The surface this binder covers is made mostly of loops, with a few strand residues alongside, and it offers prolines, aromatic rings and some acidic side chains. It belongs to an acetyltransferase, a ribosomal protein N-acetylase.

Target sequence: MNIREIQLKDNERMAEIVREVIVEMGAPKVGTAYEDKALENLYETYNKERACYFVIEVEGEVVGGAGIAHLANEAETVCELQKMYFLGSTRGKGLGMKMMHTCLSKAQEFRYEQCYIETMPYMTDAQKLYKKAGFQYLDAPMGNTGHYSCPVWMLKKFI

The starting design is a helical minibinder of 68 residues: MTLEEEKEKEKKEAYKLFRKNLTKLMKDPGFNEVYYNFRKAVIEAKTPAEAIKAFKKFKKFLLEVLNQ

In silico complex, binder last:
Amino acid sequence: MNIREIQLKDNERMAEIVREVIVEMGAPKVGTAYEDKALENLYETYNKERACYFVIEVEGEVVGGAGIAHLANEAETVCELQKMYFLGSTRGKGLGMKMMHTCLSKAQEFRYEQCYIETMPYMTDAQKLYKKAGFQYLDAPMGNTGHYSCPVWMLKKFI
Amino acid sequence: MTLEEEKEKEKKEAYKLFRKNLTKLMKDPGFNEVYYNFRKAVIEAKTPAEAIKAFKKFKKFLLEVLNQ
Repeated sequence: MNIREIQLKDNERMAEIVREVIVEMGAPKVGTAYEDKALENLYETYNKERACYFVIEVEGEVVGGAGIAHLANEAETVCELQKMYFLGSTRGKGLGMKMMHTCLSKAQEFRYEQCYIETMPYMTDAQKLYKKAGFQYLDAPMGNTGHYSCPVWMLKKFI
Repeated sequence: MTLEEEKEKEKKEAYKLFRKNLTKLMKDPGFNEVYYNFRKAVIEAKTPAEAIKAFKKFKKFLLEVLNQ
């Protein structure tokens, strides 16, 4: 198992994974990451200042990823954890928490002070992971994630 | 009360009602489209008055679903 920064060659594979996971979980295609045009160009999307996307490989195959970037319409000190998805066959192996720590460490390296996430109510295992990582529920959404169908909002403040 | 204060009041009321009833609301067949349009309207609002209108419209929808 290896976590590394995304490369151009990973774009197609990550787009397939994200869409497969969204469909598997029964999430609506409208207003979720499924329709996000950035999925076709994940490497390019995160190849900018204070943004990073990581992929995780198991036996030489990319099986998931997650990224961080500035949360649009918020202060420059707020990032968003984005597109955190893993194939179902890899769940329950601690990969989510390892990826979470990698992304949050990078966010602090980029001098973000807070990390925001949007998710779905039925993503109960993901929400437990986020709470264990120090995220707390918010009363209202922040910023503009560009995917308007995720009605659960959580925030982690870095100490 | 200023328009900014009214905006914050309407925001808090709308999201409180929403969070309290989220599971039931998400089962309504119109929810995804209404929520999408509501979020877009708030984000695109250029004045407090436009945001207030969006929050009030969303609260009306929430109450209609919850009274079924």

Every structure and outcome here is computed, so each verdict reflects a prediction and not a laboratory measurement.

At the start, the binder's first helix lays Y15, F18, R19, L22 and M26 across a patch that includes the target's P121, D139, P141, P151 and W153. Its second helix gathers Y35, Y36, R39, K40 and I43 around the target's Y148. All changes below are made in the binder.

The Y35F mutant is predicted to be severely detrimental. In the starting design, Y35 rests against the target's Y148, S149 and P151, whereas with phenylalanine the binder cannot be placed reliably. Only a hydroxyl has been removed, which suggests that this group matters, although the starting contacts do not show why.

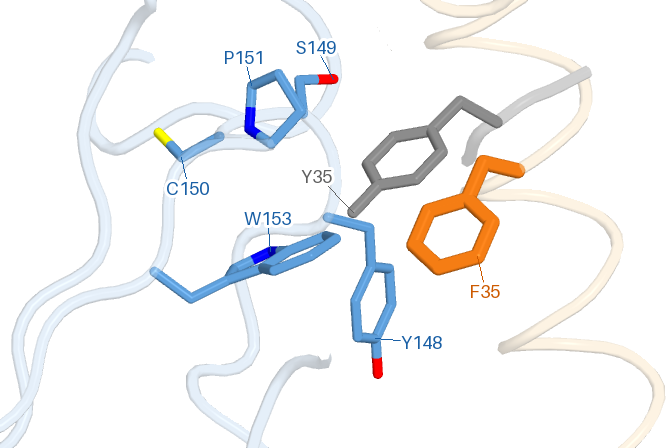
Y35F laid onto the earlier pose, with the old side chain gray, the new one orange and target residues, including Y148, S149 and P151, blue. Each close-up shows one of several predicted models, with close polar atoms joined by dashes; the text goes by what most predictions agree on, which may be fewer bonds.

Grafting Y35E onto the starting design greatly loosens its predicted grip. The contacts with the target's Y148, S149 and P151 give way to an uncertain complex. A charged glutamate is probably a poor substitute for a broad ring against tyrosine and proline.

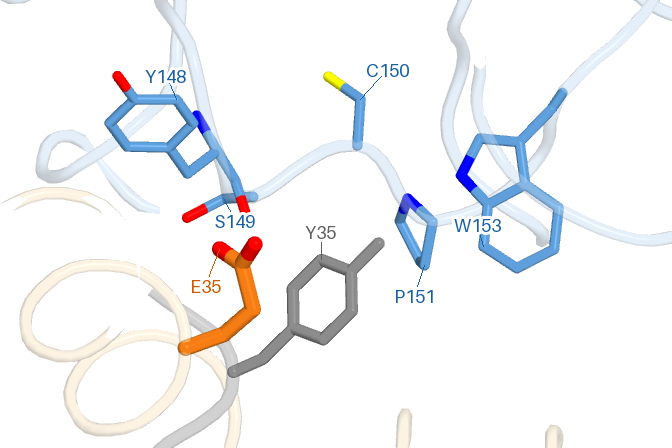
Y35E overlaid on the earlier pose, beside target residues Y148, S149 and P151.

The predicted affinity of Y15L comes out far behind that of the start. The binder's Y15 lies against the target's A140, P141 and W153, and the leucine mutant finds no dependable position. Leucine is shorter and lacks a flat face, so it may be unable to span this patch.

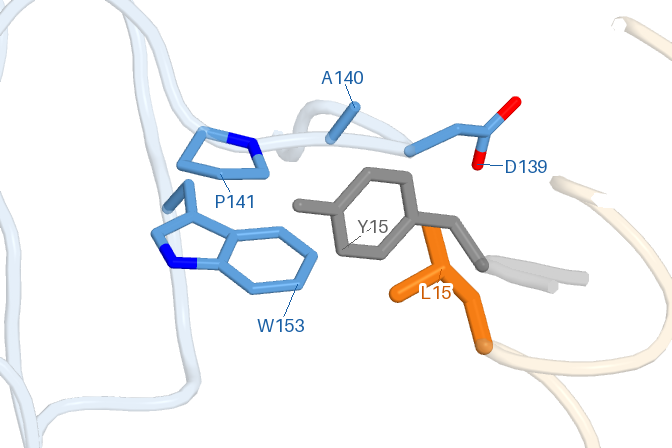
Y15L with target residues A140, P141 and W153.

For Y35L, the computed verdict is strongly unfavorable. No trustworthy arrangement replaces the tyrosine's fit along the target loop from Y148 to P151, so hydrophobic character alone seems insufficient. The starting design remains the best so far.

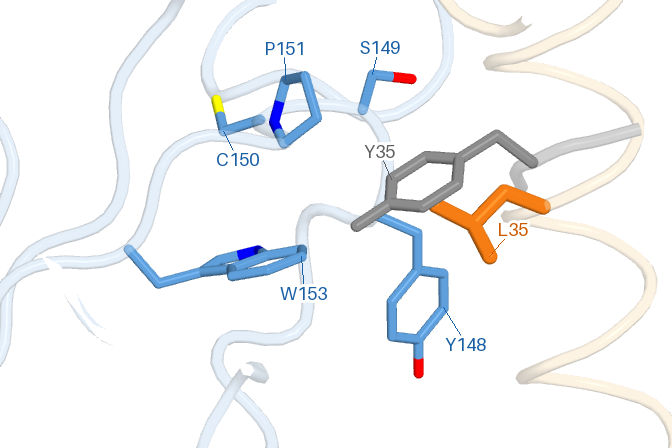
Y35L placed on the earlier pose, near target residues Y148, P151 and W153.

Introducing M26Y improves the modelled grip, and this mutant becomes the best design so far. Methionine touches the target's P121 and P151, while tyrosine keeps only P121, and the binder's F31 now meets P151. Elsewhere, the binder's R19 moves its hydrogen bond from the target's backbone at D139 to that at L138, and the binder's R39 loses its salt bridge to the target's E118. An aromatic ring often sits well on proline, which may explain the gain, though these other shifts could contribute.

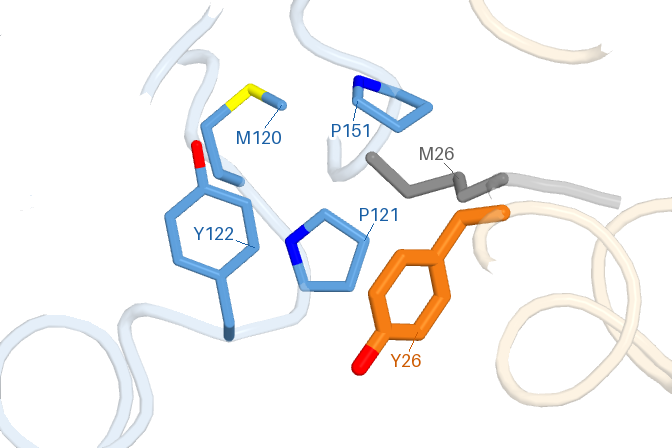
M26Y with target residues P121, Y122 and P151.

Set against the M26Y design, Y26L+Y35F falls far behind in expected affinity. Before the changes, the binder's Y26 leans on the target's P121, and its Y35 now makes a hydrogen bond to the target's W153. Afterwards, the binding mode is unresolved. The two effects cannot be separated here, although Y35F alone is very damaging in the starting design.

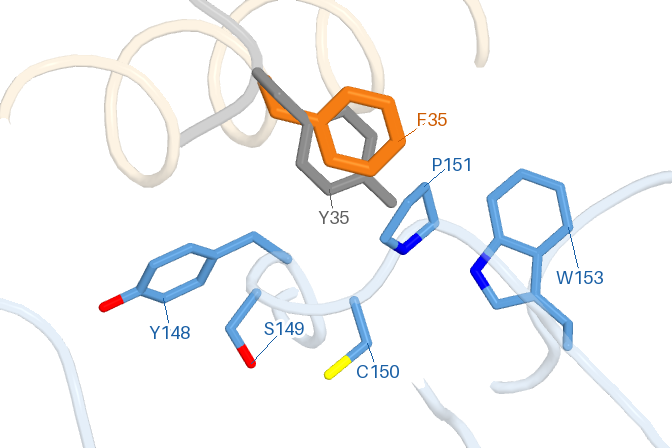
The Y35F change with target residues Y148, P151 and W153.

Y35R is computed to be highly detrimental. The tyrosine's loop contacts and its hydrogen bond to the target's W153 have no credible replacement. Arginine can donate hydrogen bonds, but its flexible, charged chain presumably cannot imitate a hydroxyl held on a rigid ring.

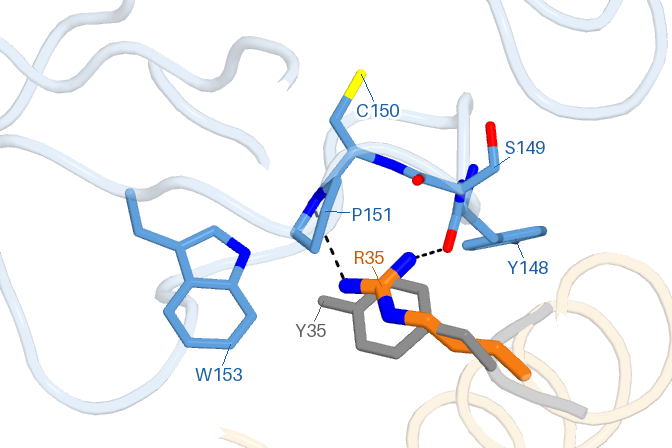
Y35R with target residues Y148, S149, P151 and W153.

Adding R39Y to the best design so far sharply weakens its predicted hold. The binder's R39 lies along the target's P141 and Y148, and with tyrosine there the docking becomes uncertain. A stiff ring may fit this space badly, and it gives up the positive charge that pairs with the target's E118 in the starting design.

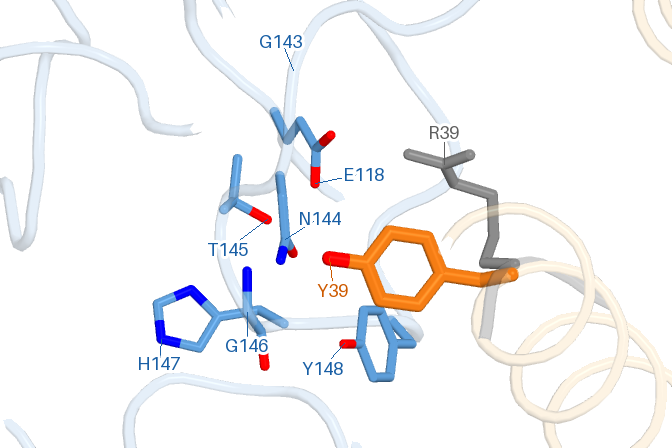
R39Y laid onto the earlier pose, among target residues E118, N144 and Y148.

The modelled affinity of R19V comes out ahead, so the change is carried forward with M26Y. Arginine forms a salt bridge with the target's D139 and a hydrogen bond to its L138 backbone. Valine gives up both but still touches the target's D139 and W153. Exposed polar contacts often yield little once the costs of shedding water and immobilizing a long side chain are paid, so a compact nonpolar group may be the better bargain.

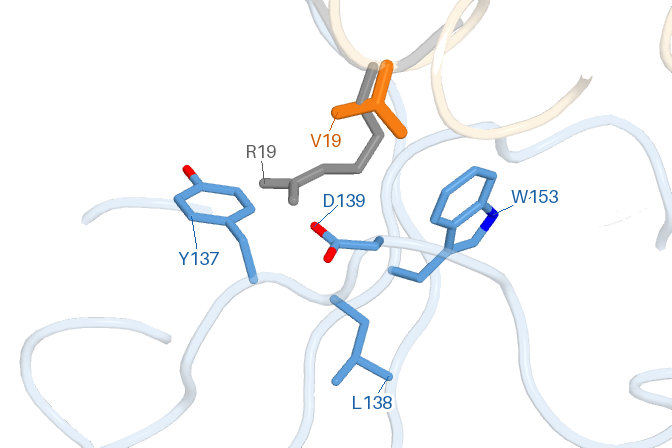
R19V with target residues L138, D139 and W153.

The prediction for Y15F, made on the M26Y+R19V design, is a heavy loss. Tyrosine covers the target's A140, P141 and W153, yet phenylalanine gives no reliable complex despite keeping the ring. Together with Y15L, this points to a role for the hydroxyl, which the contacts do not explain.

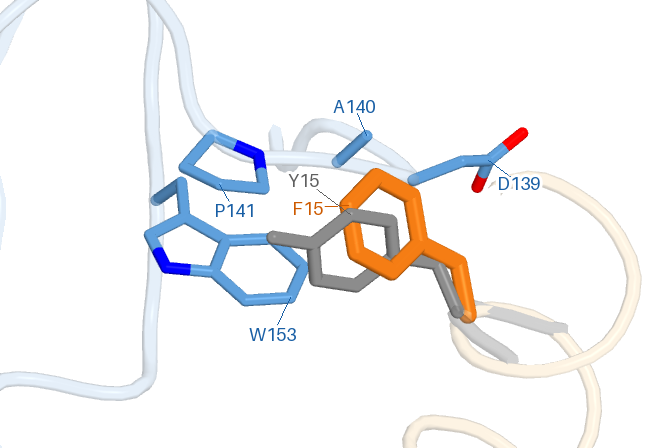
Y15F overlaid on the earlier pose, beside target residues A140, P141 and W153.

Grafting Y35A onto the best design so far drastically loosens its computed grip, leaving the binder's placement in doubt. A methyl group is probably too small to fill the space beside the target's Y148, S149 and P151, and it cannot replace the hydrogen bond to W153.

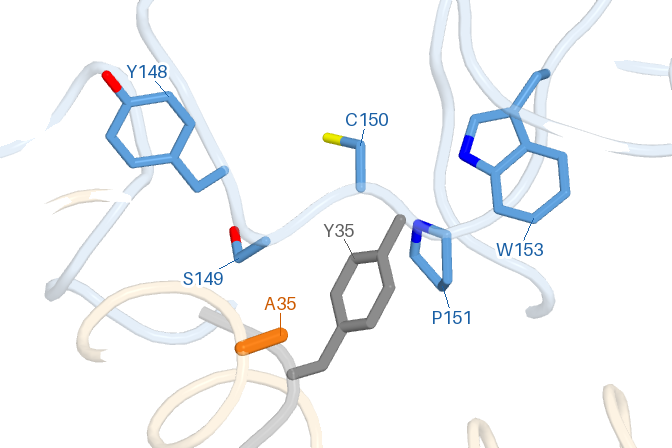
Y35A placed on the earlier pose, near target residues Y148, P151 and W153.

In predicted affinity, Y36H trails the best design so far by a wide margin. The binder's Y36 contacts the target's G31 and Y148, while the histidine mutant has no well-defined interface. The smaller, more polar ring may cover the target's Y148 less well.

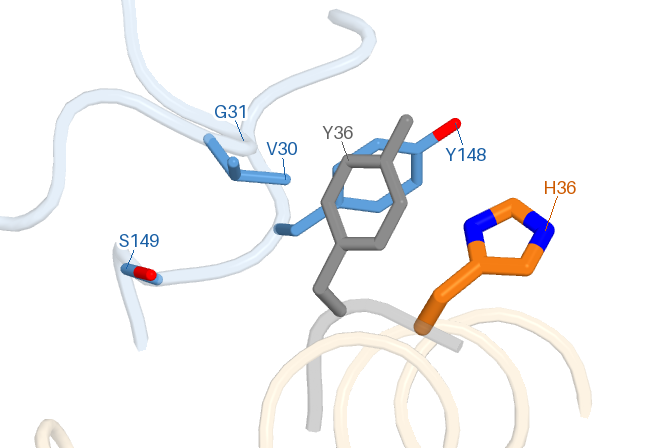
Y36H with target residues G31 and Y148.

F61W+L62Q earns a beneficial verdict in the prediction, and both changes join M26Y and R19V. These positions lie on the binder's third helix and make no lasting contact with the target before or after, so the contacts do not explain the gain. An effect on the binder's own fold is possible, and neither change can be credited alone.

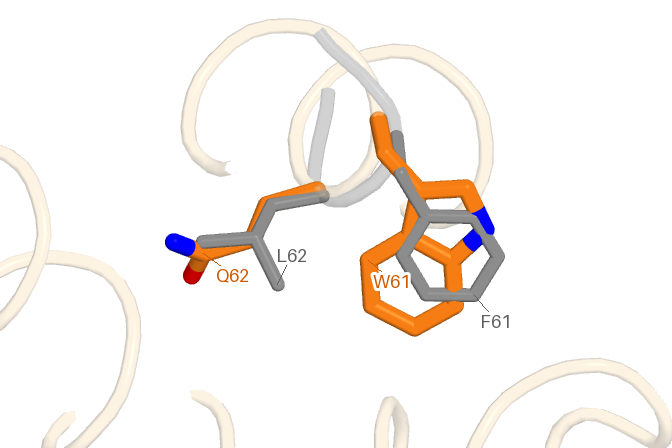
F61W+L62Q, with no target residue near enough to be drawn.

Putting Y35L into this updated design greatly weakens its expected hold. The tyrosine's packing on the target's Y148, S149 and P151 and its hydrogen bond to W153 give way to an unsettled complex. The gains elsewhere apparently do not make Y35 dispensable.

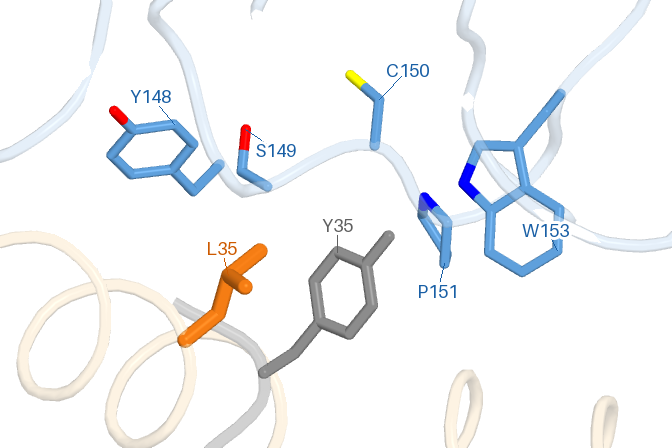
Y35L laid onto the earlier pose, beside target residues Y148, S149, P151 and W153.

The computed affinity of Y26M, which restores the original methionine, comes out behind. In the best design so far, Y26 reaches both P121 and Y122 of the target. Methionine keeps only P121, and the binder's V19 also loses touch with the target's D139. This agrees with M26Y in suggesting that a ring suits this loop better than a flexible chain.

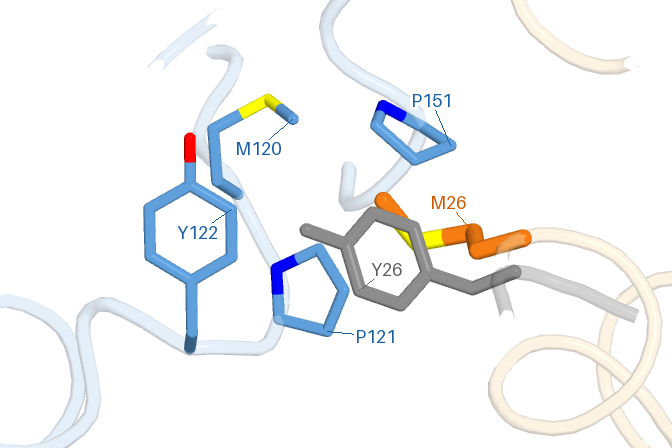
Y26M with target residues P121 and Y122.

L22V is predicted to be detrimental, so leucine stays. From the first helix, L22 touches the target's P121 and P151, whereas valine meets only P151. Being a carbon shorter, it seems unable to bridge the prolines.

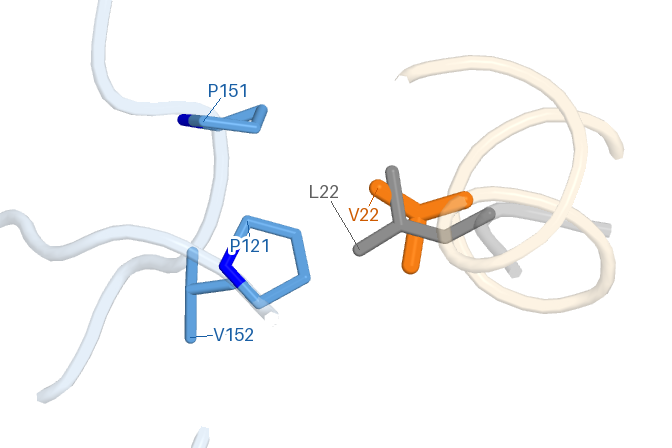
L22V with target residues P121, P151 and V152.

The best design overall carries R19V+M26Y+F61W+L62Q, and it is predicted to bind far better than the start, with a confidently modelled interface: MTLEEEKEKEKKEAYKLFVKNLTKLYKDPGFNEVYYNFRKAVIEAKTPAEAIKAFKKFKKWQLEVLNQ

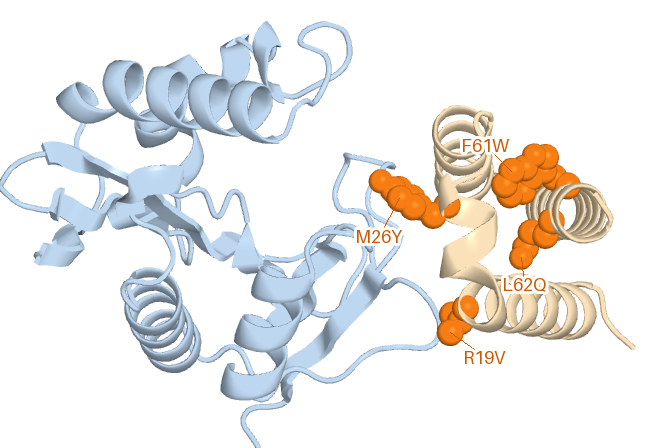
The whole final complex, with the target pale blue, the binder pale orange and the side chains changed by R19V+M26Y+F61W+L62Q as orange spheres.

Against this target, the predictions favor a binder that covers prolines and aromatic rings with tyrosines and nonpolar side chains of the right length. The best-supported requirement is the binder's Y35, with its ring on the target loop from Y148 to P151 and its hydroxyl bonded to W153. Phenylalanine, leucine, alanine, glutamate and arginine all fare far worse there. The binder's Y15, against the target's A140, P141 and W153, also appears to need the whole tyrosine. Around the target's Y148, the predictions prefer tyrosine to histidine at binder position 36 and arginine to tyrosine at 39, where the final design again forms a salt bridge with the target's E118.

Along the binder's first helix, they favor tyrosine at 26 for the target's P121 and Y122, leucine at 22 to span its P121 and P151, and valine over arginine at 19, even at the cost of a salt bridge. The binder's F18, F31, K40 and I43 also line the interface but are untested, and W61 and Q62 are supported only as a pair. The changes to avoid are those that shorten L22, replace R39 with a ring, or swap out an interface tyrosine, even, at 15 and 35, for so close a relative as phenylalanine.